The target is a DUF4240 domain-containing protein from Thermoactinomycetaceae.

Target sequence: MVQENQRDWFEEWLMIHPDELEKLQKKLGHLDLDYTPESLLRVEAWVLENYSSPDEILKDEEKMTLDGLLRYVGEVFKIHLQGRWNIHQEDPEHLFYNLPVISFPGNIPDTSPLSLITASLDRKSGNFLYDSLNRKKNYMESQDILARRKPDGKKGTPFGPSGFSFGGGQALFDAGE

Starting minibinder sequence: DIRKEIIKLRIKLGEVYEEFDDAKVYKELKKIIKILKKNPGNIYEAKKILKKLEKRLRKRKKR

The predicted pose of the binder on its target:
């Protein structure tokens, strides 16, 4: 029961992902949320301007904004590090148990966008999201894990007739419509 | 209530992992989770252990 209900929740969460990202884009359109690594600096600056602590962004009334932010941050990691959305619901002792995460090729540790956002608020460096992305990218490149990626991370996505893309340029945002 | 405090603590564990992402840190964080699973009333002990771990890790990072 627990496994089935939580898997259903996550699949629904993914199904609405494009709509929720669009809502965030409308709310924060002035930030130029273009899915570049540099946009993470703008997102973090906005987060630090509007919240003083993780407790503030974790309040129930901020749930929709936080959900949109974690989708965006995760999507940037997914796009630039050949990631995929995932969730760990079998081992309650898993560090990211029941949190949406990005998983990566090559046994690279998962990234929790929620934890990245709350860490940004606790550290207040202004570059936590950006540095986290680049640190992981640099490591993956040093291990030749991103050997098939395009230079500069531009077009030419690796998606073909897999189950996640239906002929669209937004294959990284489709969860099987 | 204690359920909300446990959720907040697990989020902070994730923050430490995202900052110091190595296998040794993961192992230390999992020990803290195990303390909480054994008895949720151990939350204050778990918070103290996390604070000590963070202090050690920040000293290492400065190097």
């Amino acid at each position: 029961m627990v496994q089935e209900n939580q898997r259903d929740w996550f699949e629904e969460w993914l199904m609405i992902h494009p709509d929720e990202l669009e809502k965030l884009q409308k709310k924060l359109g002035h930030l130029d949320l273009d899915y570049t690594p540099e946009s993470l600096l703008r997102v973090e600056a906005w987060v630090l301007e509007n919240y003083s602590s993780p407790d503030e962004i974790l309040k129930d009334e901020e749930k929709m904004t936080l959900d949109g932010l974690l989708r965006y941050v995760g999507e940037v990691f997914k796009i630039h590090l050949q990631g995929r959305w995932n969730i760990h619901q079998e081992d309650p002792e898993h560090l990211f148990y029941n949190l949406p995460v990005i998983s990566f090729p090559g046994n690279i540790p998962d990234t929790s966008p929620l934890s990245l956002i709350t860490a940004s608020l606790d550290r207040k460096s202004g570059n936590f999201l950006y540095d986290s992305l680049n640190r992981k990218k640099n490591y993956m490149e040093s291990q030749d894990i991103l050997a098939r990626r395009k230079p500069d991370g531009k077009k030419g996505t690796p998606f073909g007739p897999s189950g996640f893309s239906f002929g669209g340029g937004q294959a990284l945002f489709d969860a099987g419509e | 209530d204690i359920r909300k405090e446990i959720i907040k603590l697990r989020i902070k564990l994730g923050e430490v992992y995202e900052e110091f992402d190595d296998a040794k840190v993961y192992k230390e964080l999992k020990k803290i989770i195990k303390i909480l699973k054994k008895n949720p009333g151990n939350i204050y002990e778990a918070k103290k252990i996390l604070k000590k771990l963070e202090k050690r890790l920040r000293k290492r990072k400065k190097r």

All structures and binding effects here are model predictions, and experiments might show something different.

## Mutant 1: positions 10 and 18

In the binder's first helix, arginine 10 goes to isoleucine and glutamate 18 to lysine. Arg10 hydrogen-bonds to the target backbone at Pro92 and His94, while Glu18 lies among target Phe96, Thr111, Ser115, Leu116 and Phe128 and bonds to the Ser112 backbone. The mutant scores far below the starting sequence, which remains the parent. It cannot be placed reliably on the target, plausibly because neither new side chain can reproduce those hydrogen bonds.

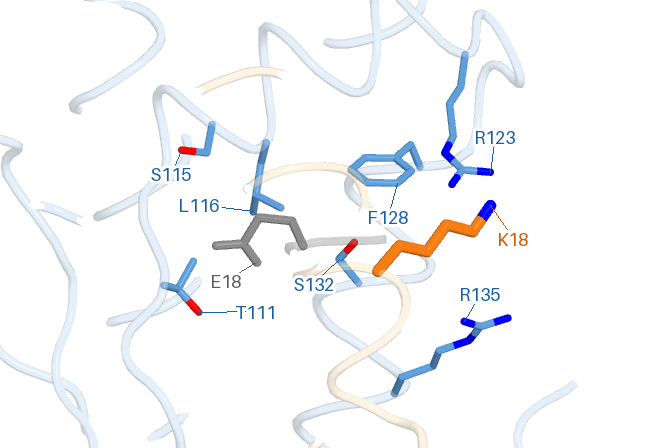
Glutamate 18 (gray) to lysine (orange), with target residues in blue, including Thr111, Ser115 and Phe128. These views use one predicted model apiece and draw its polar contacts as dashes; a bond that most other predictions lack is treated as absent in the text.

## Mutant 2: positions 13, 14 and 15

Leucine 13 goes to proline, glycine 14 to serine and glutamate 15 to lysine. The first two only graze target Leu95 and its surroundings, whereas Glu15 hydrogen-bonds to target Thr118. These mutations are expected to reduce affinity sharply. No dependable binding geometry emerges; a proline inside the first helix is an obvious suspect, though it is not tested alone.

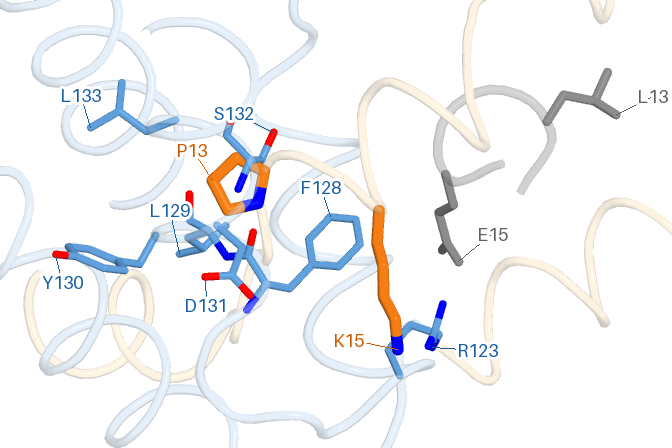
Glutamate 15 to lysine and leucine 13 to proline, overlaid on the parent's pose, with target Arg123, Phe128 and Tyr130.

## Mutant 3: positions 11, 22 and 37

The mutations are isoleucine 11 to arginine, aspartate 22 to threonine and lysine 37 to valine. Ile11 rests against target Leu58, Leu114 and Thr118, Asp22 sits in a loop without a steady partner, and Lys37, in the second helix, touches target Glu93. This mutant scores above the parent sequence and replaces it.

Arg11 keeps the Leu58 contact, Thr22 brushes target Phe173, and Val37 covers target Pro92 as well as Glu93. Binder Tyr26 gains target Pro109, while binder Lys8 and Asp21 lose salt bridges. Valine may suit the nonpolar proline ring, but the credit belongs to the set.

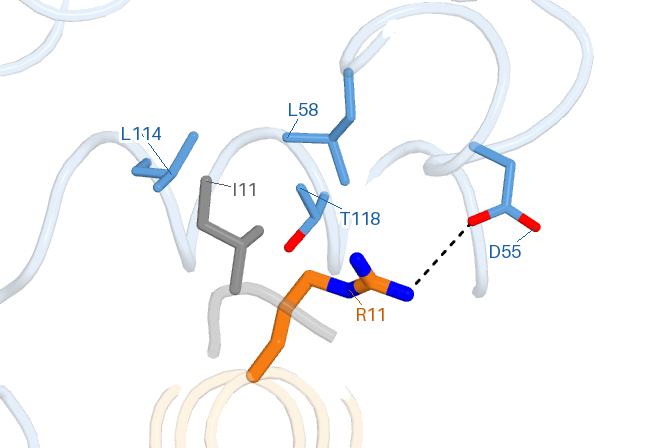
Isoleucine 11 to arginine, with target Asp55, Leu58, Leu114 and Thr118.

## Mutant 4: positions 34 and 39

Lysine 34, which lies against target Glu93, goes to arginine, and asparagine 39, a loop residue with no stable contact, to aspartate. The mutant scores level with the parent sequence and is not kept. Arg34 adds a salt bridge to Glu93, perhaps offset by lost packing against target Pro92 and Pro109.

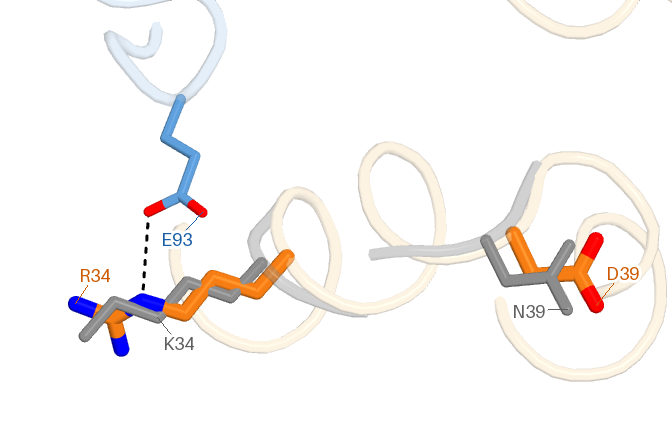
Lysine 34 to arginine and asparagine 39 to aspartate, with target Glu93.

## Mutant 5: positions 15, 19 and 26

Here glutamate 15 goes to serine, glutamate 19 to glutamine and tyrosine 26 to methionine. Glu15 bonds to target Thr118 near the like-charged Asp122, Glu19 pairs with target Arg123, and Tyr26 covers target Leu95 and Pro109. Predicted affinity is essentially unchanged, so the parent sequence stays.

Ser15 hydrogen-bonds to target Asp122 and the Ala119 backbone, Gln19 lies along Arg123, and Met26 retains only Leu95. The salt bridge at 19 seems dispensable here, possibly because serine's new bonds compensate.

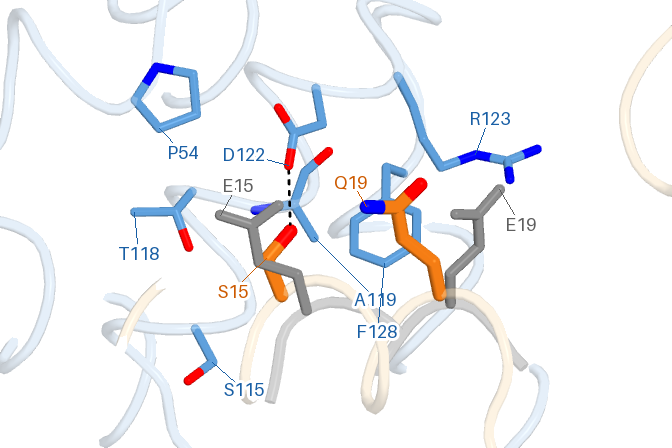
Glutamate 15 to serine and glutamate 19 to glutamine, with target Thr118, Ala119, Asp122 and Arg123.

## Mutant 6: positions 15, 18 and 19

Glutamate 15 goes to leucine, glutamate 18 to valine and glutamate 19 to proline. Their polar partners on the target include Thr118, Ser112 and Arg123, respectively. The result scores far below the parent sequence, with no trustworthy placement. Removing all three carboxylates probably strips this face of its anchors, and proline may also distort the helix.

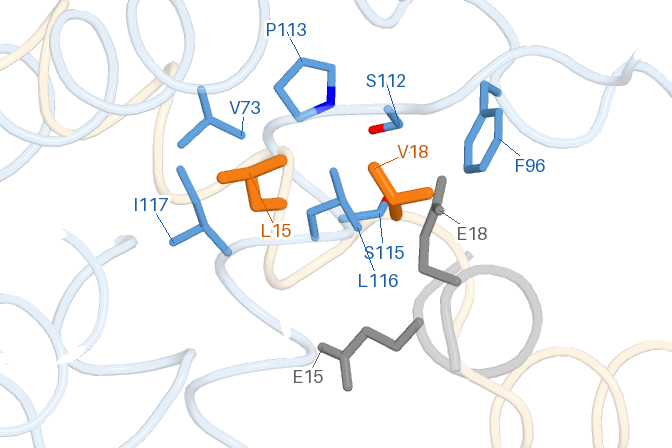
Glutamate 18 to valine and glutamate 15 to leucine, overlaid on the parent's pose, with target Phe96, Ser112 and Leu116.

## Mutant 7: positions 19 and 24

Glutamate 19 to tryptophan comes with lysine 24 to methionine. Glu19 touches target Arg123 and Phe128, while Lys24 has no regular partner. The pair is expected to reduce affinity and is dropped. Trp19 leans on target Asp122 and Arg123 without a salt bridge, and Met24 stays unengaged. A bulky aromatic ring may be a poor match for this charged patch.

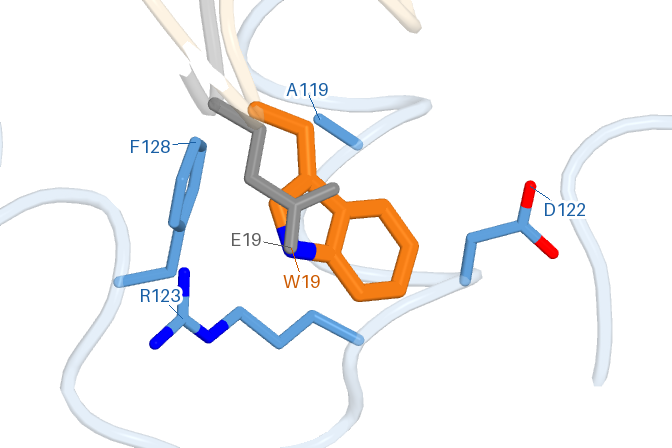
Glutamate 19 to tryptophan, with target Asp122, Arg123 and Phe128.

## Mutant 8: positions 10 and 15

Arginine 10 goes to histidine and glutamate 15 to aspartate, changing the residues that bond to the target's Pro92 and His94 backbone and to Thr118. This mutant scores far below the parent sequence. Its position on the target is uncertain, but both replacements are shorter and may fail to reach those partners.

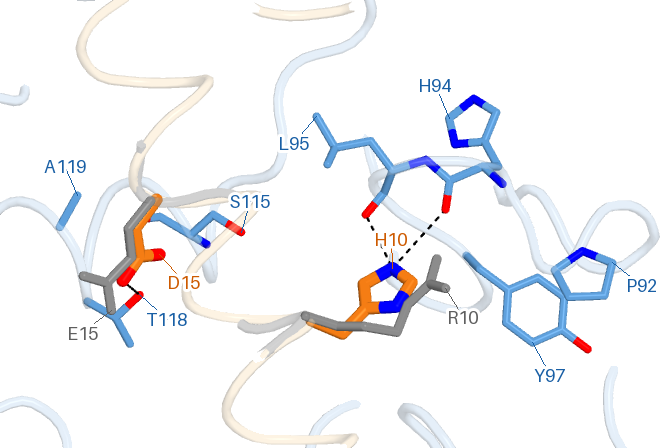
Glutamate 15 to aspartate and arginine 10 to histidine, with target Pro92, His94 and Thr118.

## Mutant 9: positions 19, 30 and 33

The mutations are glutamate 19 to phenylalanine, lysine 30 to tyrosine and isoleucine 33 to threonine. Glu19 pairs with target Arg123, Lys30 grazes target Glu93, and Ile33 covers target Glu93 and Leu95. Together they are expected to reduce affinity greatly.

Phe19 still touches target Arg123 and Phe128, and both Tyr30 and Thr33 gain hydrogen bonds to Glu93. The contacts hardly explain so large a fall, though an aromatic at 19 and less hydrophobic cover for Leu95 may contribute.

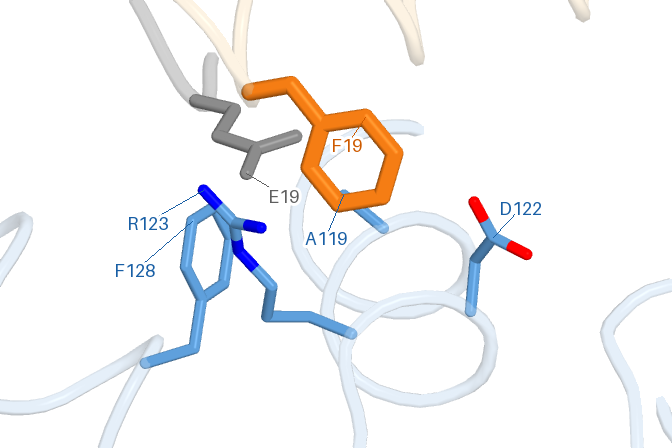
Glutamate 19 to phenylalanine, with target Asp122, Arg123 and Phe128.

## Mutant 10: positions 22, 43 and 58

Threonine 22 goes to glycine and, in the third helix, isoleucine 43 to leucine and arginine 58 to lysine. Thr22 brushes target Phe173, Ile43 has no steady target contact, and Arg58 sits near the like-charged target Arg123. The mutant scores about even with the parent sequence, which is retained. None of the new residues engages the target, suggesting that these positions are peripheral.

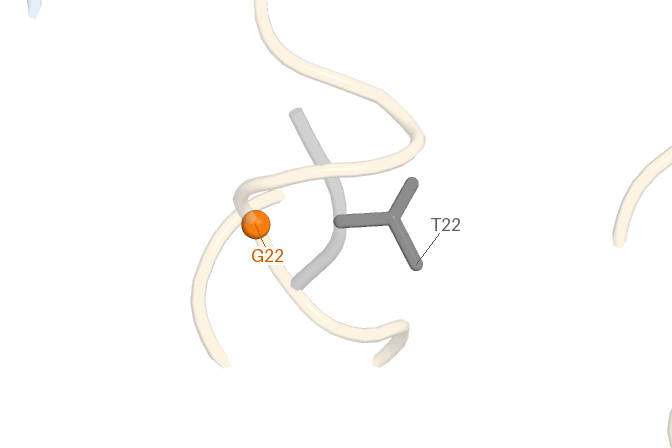
Threonine 22 to glycine, with the parent overlaid on the mutant's pose and no target residue near enough to draw.

## Mutant 11: positions 30, 33 and 58

Lysine 30 goes to histidine, isoleucine 33 to lysine and arginine 58 to glutamate. The first two face target Glu93, with Ile33 also on Leu95, and Arg58 neighbors target Arg123. The combination scores below the parent sequence.

Glu58 forms a salt bridge with Arg123, and His30 bonds to the Glu93 backbone. Lys33 now bonds to the target backbone at Pro92 and His94, just where binder Arg10 lets go. Displacing Arg10 may cost more than the new contacts return.

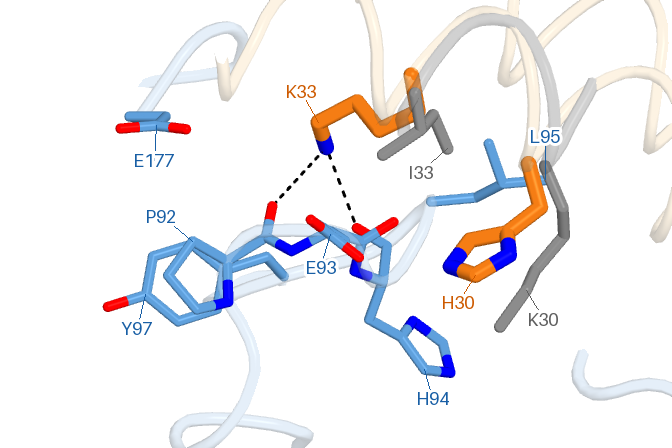
Isoleucine 33 to lysine and lysine 30 to histidine, with target Pro92, Glu93, His94 and Leu95.

## Mutant 12: positions 18 and 24

Glutamate 18 to lysine is now paired with lysine 24 to arginine. Glu18 nestles against the target and bonds to its Ser112 backbone, while Lys24 makes no lasting contact. The mutations are expected to reduce affinity severely, and no reliable complex emerges. Since the swap at 24 is conservative, charge reversal at 18 is the likelier cause.

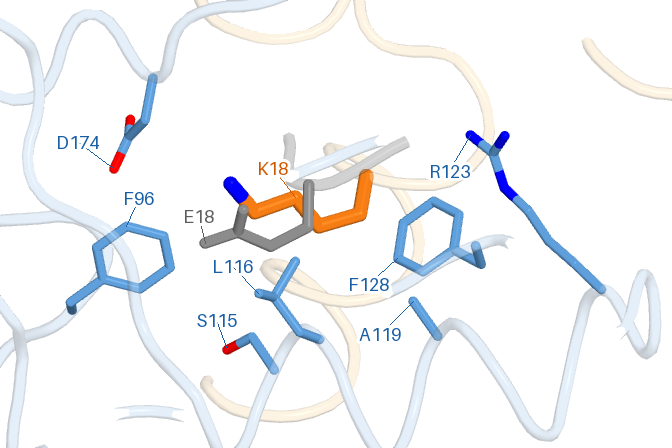
Glutamate 18 to lysine, with target Phe96, Ser115, Leu116 and Phe128.

## Mutant 13: positions 23 and 30

In the second helix, alanine 23 goes to isoleucine and lysine 30 to arginine. Ala23 touches target Phe173, and Lys30 only just reaches target Glu93. This pair is expected to enhance affinity, and the mutant becomes the parent sequence.

Ile23 settles against target Pro109, while Arg30 forms a salt bridge with target Asp91 and bonds to the Glu93 backbone. Both the added hydrophobic surface and arginine's ability to engage several acceptors could help; their shares cannot be separated.

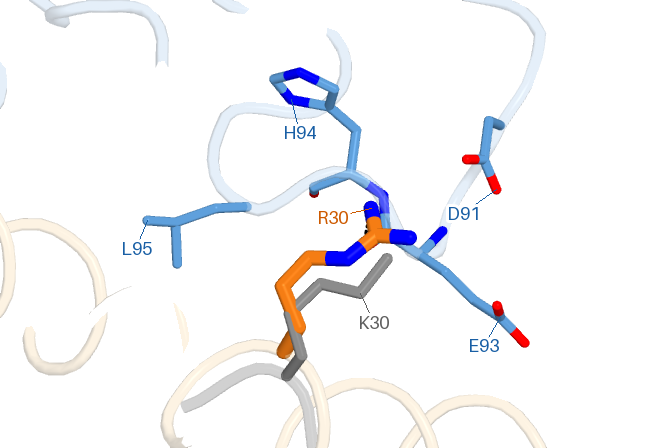
Lysine 30 to arginine, with target Asp91, Glu93, His94 and Leu95.

## Mutant 14: positions 14 and 17

Glycine 14 goes to valine and tyrosine 17 to leucine. Gly14 skims target Leu95, Phe96 and Ser115; Tyr17 lies against target Leu95, Phe96 and Pro109 and hydrogen-bonds to Lys136. The mutant scores far below the parent sequence.

Leu17 keeps the packing without the bond, and Val14 presses on Leu95 and Ser115. Binder Arg10 and Glu15 both lose their hydrogen bonds, as though valine wedges the helix out of position.

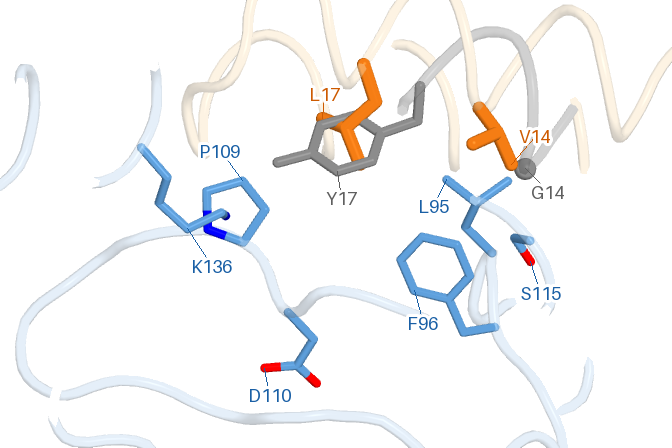
Tyrosine 17 to leucine and glycine 14 to valine, with target Leu95, Phe96, Ser115 and Lys136.

## Mutant 15: positions 21 and 34

Aspartate 21, a loop residue now paired with target Arg135, goes to proline, and lysine 34, beside target Glu93, to arginine. The two are expected to reduce affinity. Arg34 again bridges to Glu93, but Pro21 has no steady partner. Because Arg34 was tolerated in mutant 4, the lost Arg135 bridge or a stiffened loop is the more probable cause.

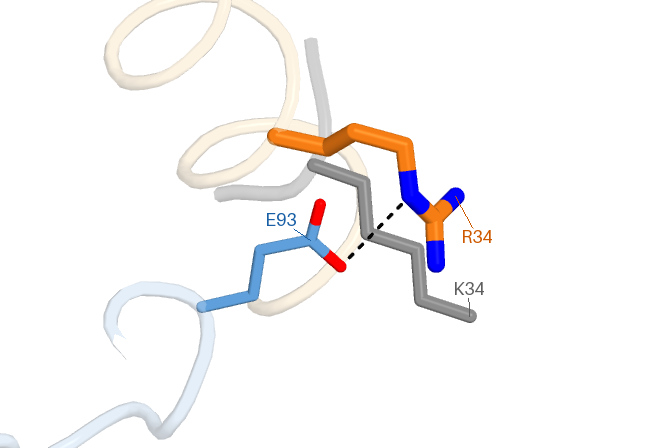
Lysine 34 to arginine, with target Glu93.

## Mutant 16: positions 17 and 33

Tyrosine 17 goes to histidine and isoleucine 33 to valine. Both old residues touch target Leu95, and Tyr17 also bonds to target Lys136. This one scores below the parent sequence. The smaller side chains keep their packing partners, but His17 bonds to the target Asp110 backbone instead, and binder Glu18 loses its Phe96 contact and Thr111 hydrogen bond. Tyrosine's length may help seat this end of the helix.

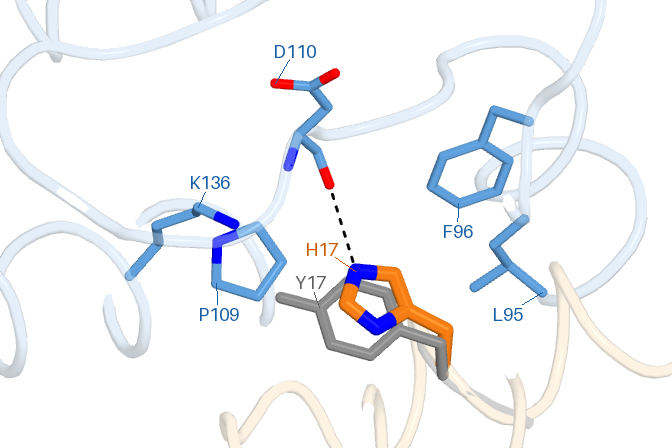
Tyrosine 17 to histidine, with target Phe96, Pro109, Asp110 and Lys136.

## Mutant 17: positions 11 and 19

Arginine 11, resting on target Leu58, goes to methionine, and glutamate 19, paired with target Arg123, to arginine. The mutant scores below the parent sequence. Met11 makes only glancing contact, and Arg19 bridges to target Asp122 but brings positive charge beside Arg123. That repulsion may contribute, as may the hydrogen bonds lost with target Thr111 and Thr118.

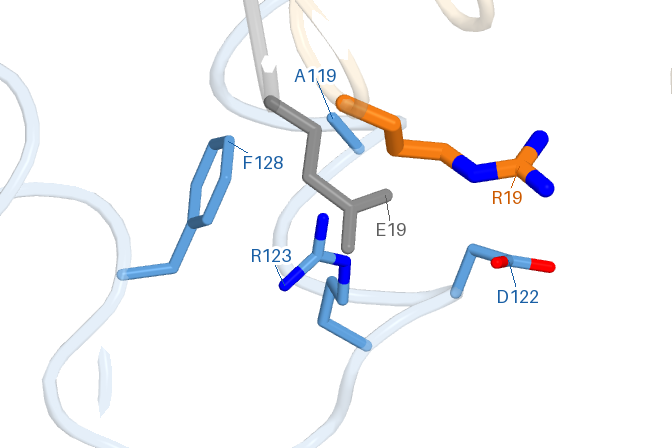
Glutamate 19 to arginine, with target Ala119, Asp122 and Arg123.

## Mutant 18: positions 18 and 37

Glutamate 18 goes to histidine and valine 37 to asparagine. Glu18 hydrogen-bonds to target Thr111 and the Ser112 backbone, and Val37 covers target Pro92 and Glu93. These mutations are expected to reduce affinity steeply. His18 preserves most contacts but not the Thr111 bond, and Asn37 scarcely reaches its partners. Such modest changes only partly explain the fall; the missing negative charge may matter too.

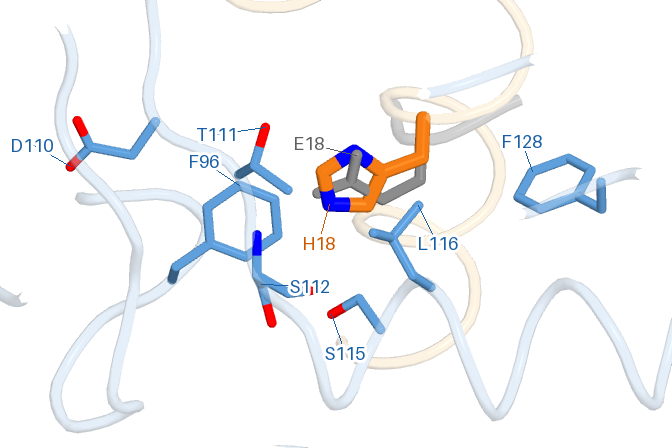
Glutamate 18 to histidine, with target Phe96, Thr111, Ser112 and Phe128.

## The resulting design

The best design is mutant 13, which scores far above the start and has a confidently predicted interface. It carries isoleucine 11 to arginine, aspartate 22 to threonine, alanine 23 to isoleucine, lysine 30 to arginine and lysine 37 to valine.

Final sequence: DIRKEIIKLRRKLGEVYEEFDTIKVYKELRKIIKILVKNPGNIYEAKKILKKLEKRLRKRKKR

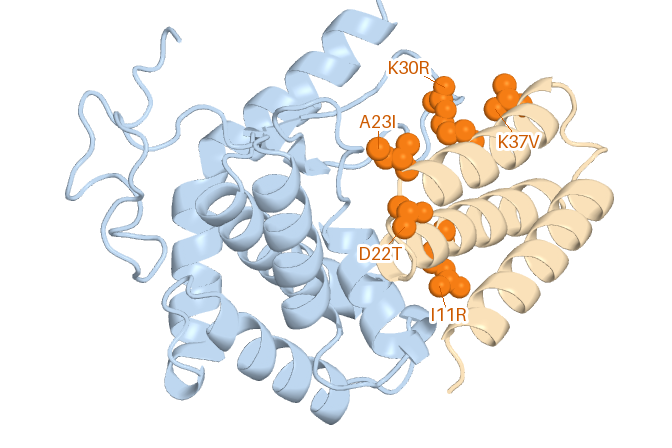
The final complex, with the target pale blue, the binder pale orange and side chains that differ from the start as orange spheres.

## What the predictions favor

Since the mutations came in groups, preferences at single positions are inferences. On the binder's first helix, the predictions favor glutamate at 18, bonded to target Thr111 and Ser112; every mutant replacing it scores far below its parent. They also favor arginine at 10 for the target's Pro92 and His94 backbone, glycine at 14 where space is tight, and tyrosine at 17 against target Leu95, Phe96 and Pro109. Glutamates suit 15 and 19, facing target Thr118 and Arg123, although serine and glutamine are tolerated together.

Beyond that helix, the favored binder has aspartate at 21 for target Arg135, arginine at 30 for target Asp91, and hydrophobic side chains at 23, 33 and 37 against target Pro109, Leu95 and Pro92, respectively. The predictions argue against proline in the first helix or the following loop, positive charge at 18 or 19, aromatics at 19, and new polar contacts made at the expense of binder Arg10's hold on the target backbone.